# Mutating a minibinder against a DUF1307 protein

The target is a DUF1307 domain-containing protein from Erysipelotrichaceae bacterium OH741_COT-311.

Target sequence: MKKLVAIVVLALSLSACNAGSKEHVCTFEDQSRGLKSKLVHTHSGDVVKGFKETIVFSYEQYGISEEHKEAFQQQIKETFNPLYGETNVTYQDEKDTLTVIVSIVYDKETIKKLQESGVVTAGNISHISLKESIKELEANGYNCGK

Starting binder: SLKELYEKAKEKEKTSKNKEEAERILKEFEKYLEKKENAEYQVFEPLPPELIDYIILQVKENN

This is the structural model for those sequences.
């Protein structure tokens, strides 16, 4: 009992030191294409700090036969690596799916690269807006429910 | 870059066996790029699904 009370007090202290960052989730599913995506923004207020997007391609729903899988995987890598940066993208090939994981922490150099690739728009506002990004995601068919 | 991928898709369309589908993909891709060039805010832009449609078309036509 007394040792559990001490643990609780330490946990509260840690929680107070870690306040400030939140996550916001949007999902996308296009059954006609066999594409599913989950996108998580990390943010503080309206300022986006980064994102992680997990994209799942169903081989069967896309009509990708076994002999086409290697070519498809290679084309996906040749597309995603230059857009996001090779070190920010992970690929998981499984029997029925290809999963692509994009993980970005926004810093000045990363934002510039992503603007050059087209992943982030160029603008005069000094930060990437969560509210405006959610509007854009919803306009592109994402479900960004609360 | 998405502009470079669009230019590659435009060249591929010239030899596509399914010209109607290739033209549909290019038209939607072009609309997407025009929207992004006129943005006022720094905003995350999701990949257009038509990019994946293009990849699938290429893979199936080359095999």
């Amino acid at each position: 009992m007394k040792k559990l009370v001490a643990i609780v007090v330490l946990a509260l202290s840690l929680s107070a030191c870690n306040a400030g960052s939140k996550e916001h989730v949007c999902t996308f599913e296009d059954q006609s294409r066999g594409l599913k995506s989950k996108l998580v923004h990390t943010h503080s207020g309206d300022v986006v700090k980064g994102f992680k997007e997990t994209i799942v391609f169903s081989y069967e729903q896309y009509g990708i036969s076994e002999e086409h899988k290697e070519a498809f995987q290679q084309q996906i890598k040749e597309t995603f690596n230059p857009l996001y940066g090779e070190t920010n993208v992970t690929y998981q090939d499984e029997k029925d799916t290809l999963t692509v994981i994009v993980s970005i922490v926004y810093d000045k150099e990363t934002i510039k690269k992503l603007q050059e690739s087209g992943v982030v728009t160029a603008g005069n506002i000094s930060h990437i807006s969560l509210k405006e990004s959610i509007k854009e995601l919803e306009a592109n068919g994402y479900n960004c429910g609360k | 870059s998405l502009k470079e991928l669009y230019e590659k898709a435009k060249e591929k369309e010239k030899t596509s066996k399914n010209k109607e589908e290739a033209e549909r993909i290019l038209k939607e891709f072009e609309k997407y790029l025009e929207k992004k060039e006129n943005a006022e805010y720094q905003v995350f832009e999701p990949l257009p699904p038509e990019l994946i449609d293009y990849i699938i078309l290429q893979v199936k036509e080359n095999n």

Nothing here is measured: all structures and effects on binding are a model's predictions.

1. What does V43L do in the binder's loop, where valine touches target E132, S133 and E136 and hydrogen-bonds through its backbone to T121? Prediction: The variant comes out level with its parent, the starting binder, which stays in place. Leucine keeps a backbone bond to target T121 and leans on that residue, but leaves E132 and S133. The backbone may matter more here than the side chain.

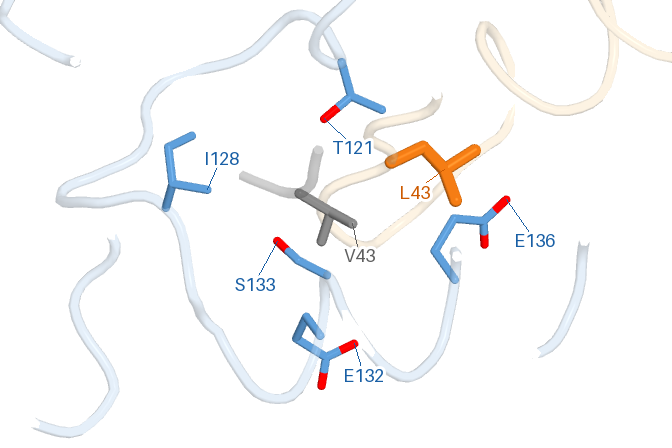
V43L beside target T121, E132 and E136, with the old side chain gray, the new one orange and target residues blue. Only one of the repeated predictions is pictured each time, with dashes for its possible hydrogen bonds; only those that persist from model to model count as bonds in the text.

2. Binder loop residue E45 bonds to the backbone of target V119, touches T121 and lies near the like-charged E136. What follows from E45D? Prediction: The modelled interface is about as good as before, and the parent stays. Aspartate loses the target T121 contact but preserves both the backbone bond and the likely repulsion.

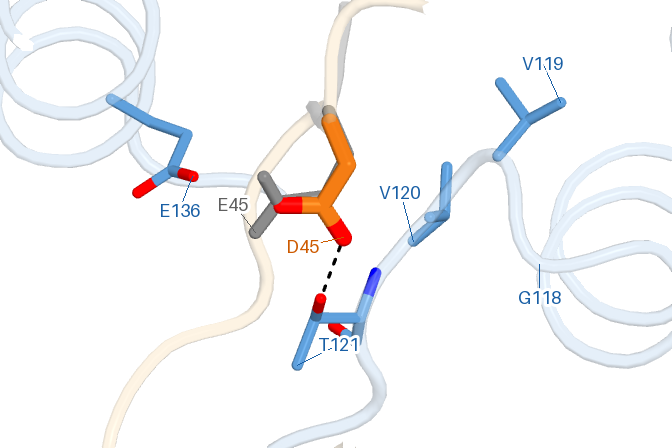
E45D with target V119, T121 and E136.

3. How does I52V fare in the binder's third helix, where isoleucine rests against target F57, Y62 and F80? Prediction: It underperforms in silico. The model cannot place the variant reliably, so poorer fit against these aromatic rings is only a possible explanation.

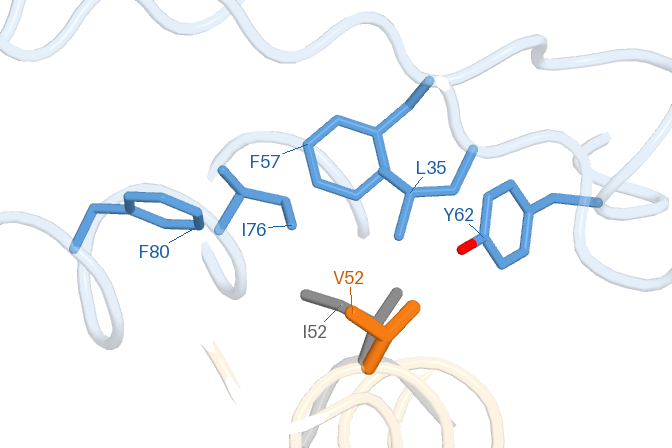
I52V with target F57, Y62 and F80.

4. L2, in the binder's first helix, touches target L83 and G118 and shares a backbone hydrogen bond with S117. What does L2S do? Prediction: The mutation is predicted to impair binding. No dependable bound structure emerges; small, polar serine probably cannot replace leucine's hydrophobic contact with target L83.

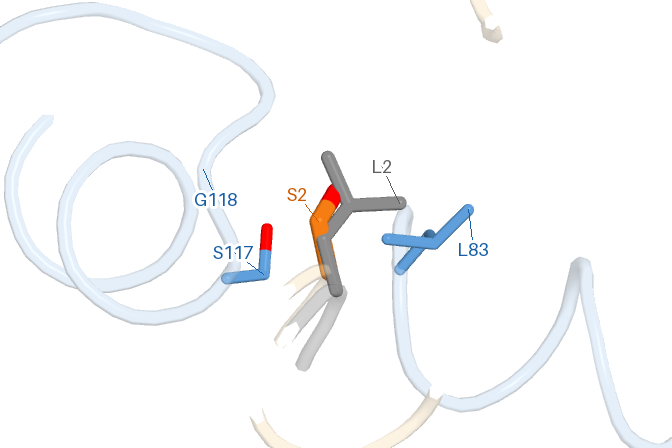
L2S with target L83, S117 and G118.

5. What if I52D puts an acid where the binder's isoleucine meets target F57, Y62 and F80? Prediction: The variant comes out behind. Its placement is uncertain, but burying a charge among aromatic rings would plausibly be costly, since the acid must shed its water.

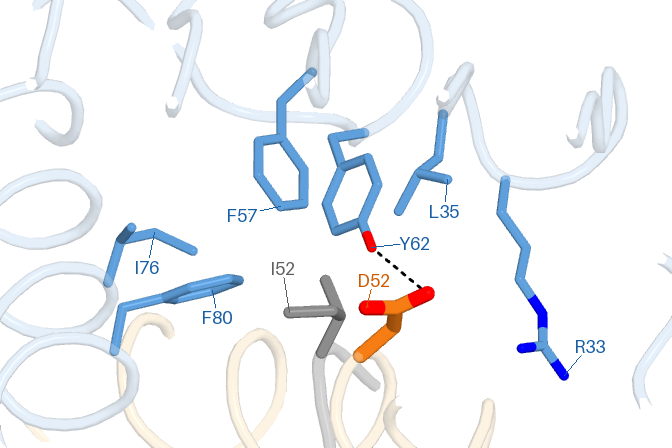
I52D with target R33, F57, Y62 and F80.

6. I55, in the binder's third helix, lies against target F72, Q75, I76 and T79. How does I55K compare? Prediction: It underperforms the parent in silico. The model settles on no clear complex, and lysine's charge probably suits this partly hydrophobic helix face poorly.

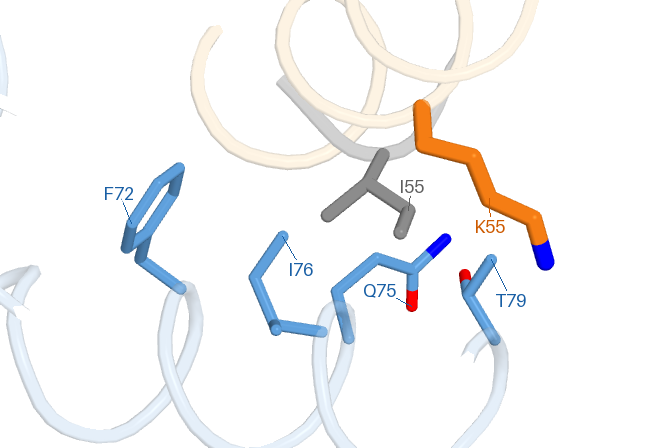
I55K with target F72, Q75, I76 and T79.

7. What comes of Y41I, at a binder loop residue that touches target I125 and E132 and bonds through its backbone to T121? Prediction: Binding is predicted to suffer. The new contacts cannot be read with confidence, though branched isoleucine may be a poor substitute for a flat ring with a polar edge.

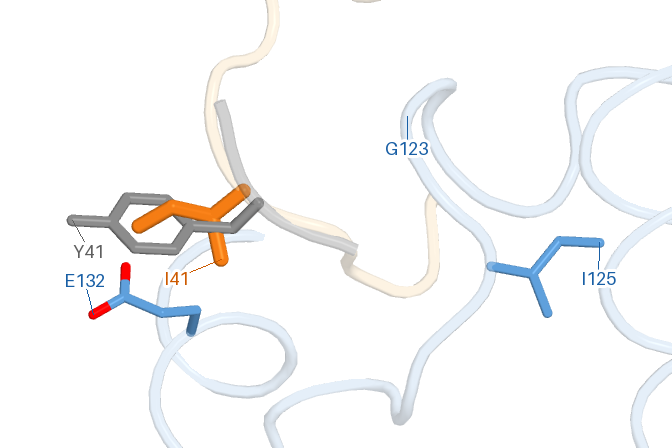
Y41I with target G123, I125 and E132.

8. What happens with Y41H/V43L/I55F/K60W? Binder Y41 and V43 hold target T121, I55 lies along the target helix from F72 to T79, and binder K60 grazes target Y62, G63 and H68. Prediction: The variant roughly ties, leaving the parent unchanged. The loop keeps its bonds to target T121, and W60 reaches target I64, H68 and F72, while F55 retains only target Q75. Gains and losses may cancel.

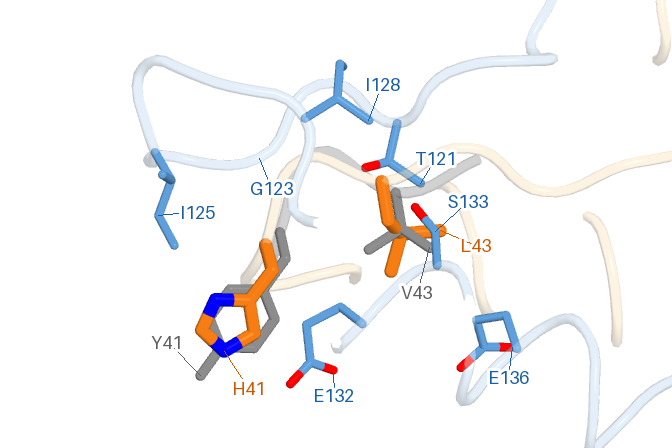
V43L and Y41H with target T121, I125, E132 and E136.

9. What does E45Q do to the binder's loop, where glutamate holds target V119 and T121 close to the acidic E136? Prediction: The modelled interface improves, and this variant becomes the parent. Glutamine keeps the backbone bond to target V119 and the contact with T121. Since aspartate made little difference, removing the negative charge near target E136 is the likely benefit.

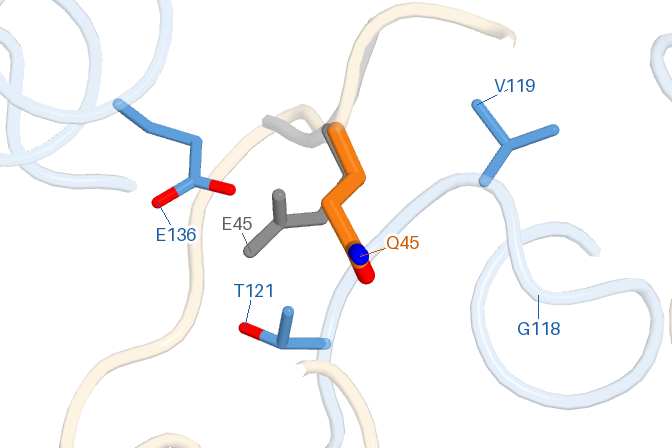
E45Q with target V119, T121 and E136.

10. In this parent, binder I52 touches target F57, Y62, F72 and F80. How does I52S fare? Prediction: It performs about equally in silico and is not kept. Serine gives up most of the aromatic contacts but hydrogen-bonds to target Y62, which may compensate. Size alone thus seems not to explain the valine and aspartate results, although those arose in a different parent.

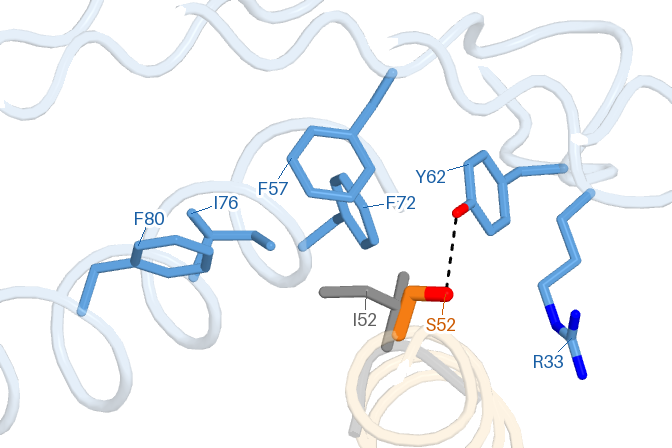
I52S with target F57, Y62, F72 and F80.

11. Binder loop residue F44 sits among target L39, F51, V119 and L137. What is the effect of F44Y? Prediction: The mutation is predicted to improve binding and is carried forward. The ring keeps most of its hydrophobic neighbors, and the tyrosine hydrogen-bonds to target E53 and Y84. Its hydroxyl apparently satisfies polar groups in an otherwise greasy pocket.

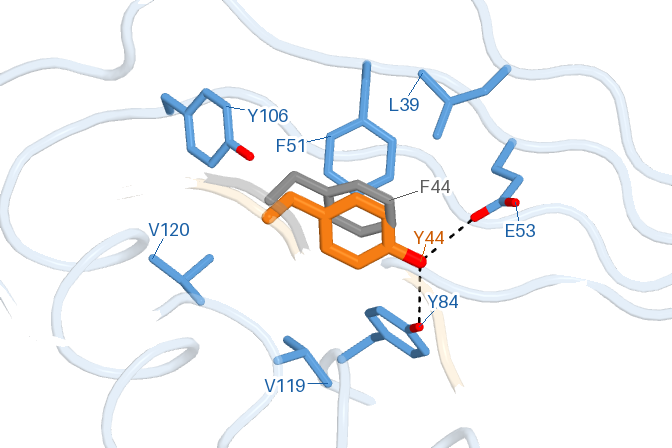
F44Y with target L39, F51, E53, Y84 and V119.

12. What about L51M in the binder's third helix, where leucine touches target T79? Prediction: Predicted binding hardly changes, and leucine stays. Methionine also reaches target F80, while binder L5 loses contact with target L83, perhaps an even trade.

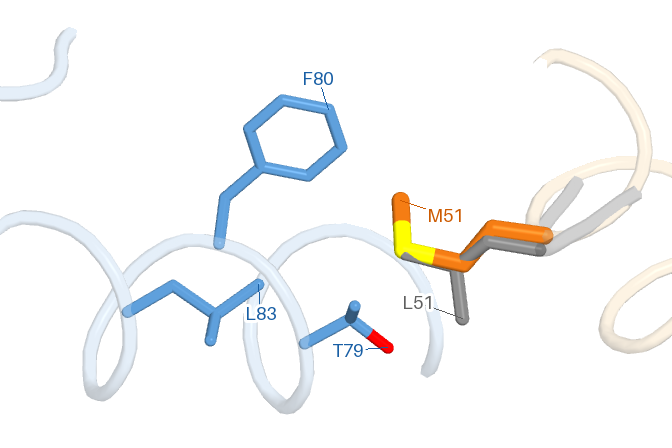
L51M with target T79, F80 and L83.

13. How does P46K/L51R/D53E/K60L compare? In the binder's loop, P46 rests on target L137, N140 and Y142; in its third helix, L51 touches target T79, D53 forms a salt bridge with target R33, and K60 makes only glancing contact. Prediction: The variant comes out far behind. It has no reliable bound arrangement. Losing proline's rigidity and nonpolar contact could contribute, but no single mutation can be blamed.

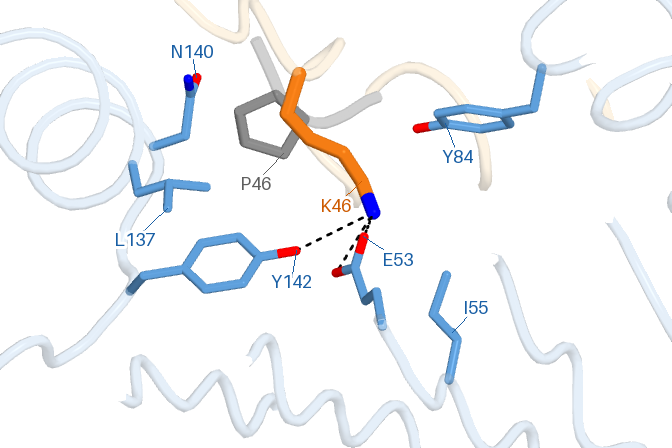
P46K with target L137, N140 and Y142.

14. Binder loop residue L47 nestles against target F80, L83 and Y84. What does L47T do? Prediction: The modelled interface deteriorates. Threonine still touches target F80 and hydrogen-bonds to Y84, but no longer reaches L83. The new bond seems not to repay the lost hydrophobic contact.

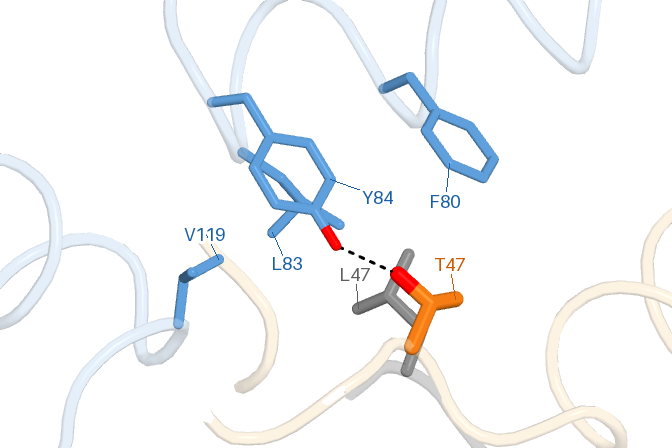
L47T with target F80, L83 and Y84.

15. What follows from K35R/A39L/E40G/Q42P, where the binder's second helix runs into the loop? K35 and E40 make little or no contact, A39 touches target T121, and Q42 hydrogen-bonds to target Q115 and the backbone of N124 and I125. Prediction: The variant outperforms in silico and becomes the parent. Binder L39 spans target T121 and E136, and Y41 gains a hydrogen bond to target E132. P42 loses glutamine's bonds but stays against target G123 and I128, while R35 and G40 only brush the surface. Added packing or a better-shaped loop may help; the contributions cannot be separated.

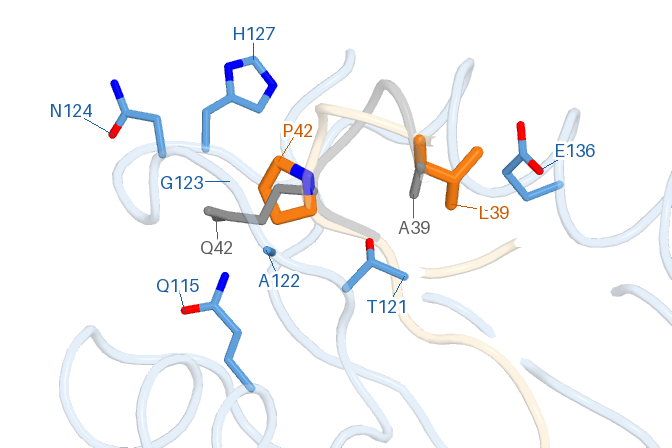
Q42P and A39L with target Q115, T121, G123 and E136.

16. How does I56A fare in the binder's third helix, where isoleucine meets target Y62, I64 and F72? Prediction: It comes out behind the parent. Alanine scarcely reaches those residues, and new contacts by binder I52 and K60 apparently do not make up for the missing hydrophobic bulk.

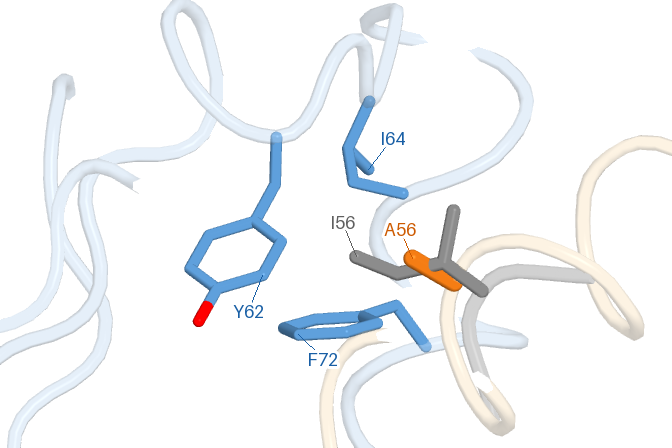
I56A with target Y62, I64 and F72.

17. Binder Y44 fills the pocket by target L39, F51 and V119, hydrogen-bonding to E53 and Y84. What does Y44W do? Prediction: The modelled interface deteriorates sharply. Tryptophan adds contact with target V120 and L137 but loses the hydrogen bonds. As with phenylalanine, the missing hydroxyl probably matters, and the larger ring may also fit less well.

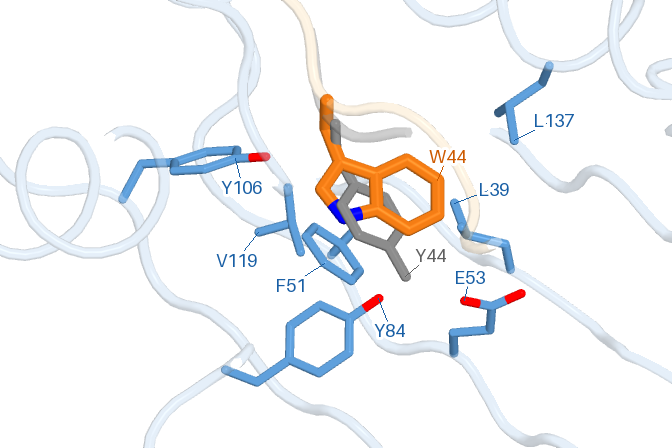
Y44W with target L39, F51, E53, Y84 and L137.

18. What if L51S shortens the binder leucine that touches target T79? Prediction: The variant comes out about even and is not adopted. Serine makes no lasting contact with the target. Together with the methionine result, this suggests that the position contributes little.

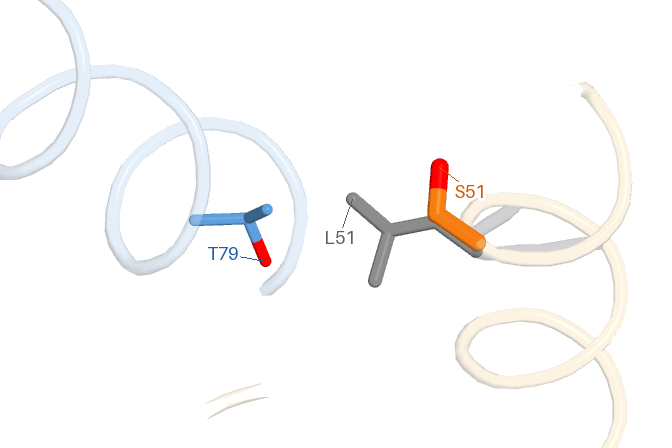
L51S with target T79.

The best design is variant 15, which carries K35R/A39L/E40G/Q42P/F44Y/E45Q and comes out far ahead of the starting binder in the prediction.

Final sequence: SLKELYEKAKEKEKTSKNKEEAERILKEFEKYLERKENLGYPVYQPLPPELIDYIILQVKENN

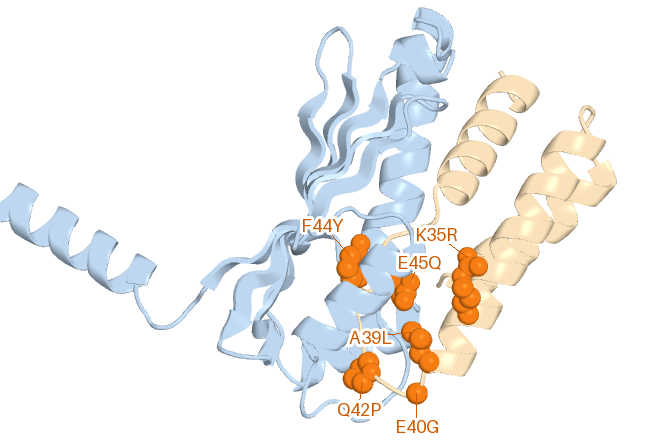
The final complex, with the target pale blue, the binder pale orange and side chains that differ from the start as orange spheres.

What does this target want from a binder? The predictions favor a loop whose backbone, at binder positions 41, 43 and 45, hydrogen-bonds to target T121 and V119. At binder position 44 they prefer tyrosine, which combines hydrophobic packing with bonds to target E53 and Y84, and at 45 they prefer neutral glutamine to an acid beside target E136. Binder R35, L39, G40 and P42 are supported only as a group.

The predictions also favor substantial hydrophobic side chains on the binder: leucines at 2 and 47 against target L83, and isoleucines at 55 and 56 around target F72. Binder position 51 tolerates methionine or serine, and 43 tolerates leucine. Position 52 is less regular, accepting isoleucine or, in one parent, a hydrogen-bonding serine. The binder changes to avoid, by these predictions, are tryptophan at 44, isoleucine at 41, valine or aspartate at 52, lysine at 55, small replacements at 2, 47 and 56, and the combination P46K/L51R/D53E/K60L.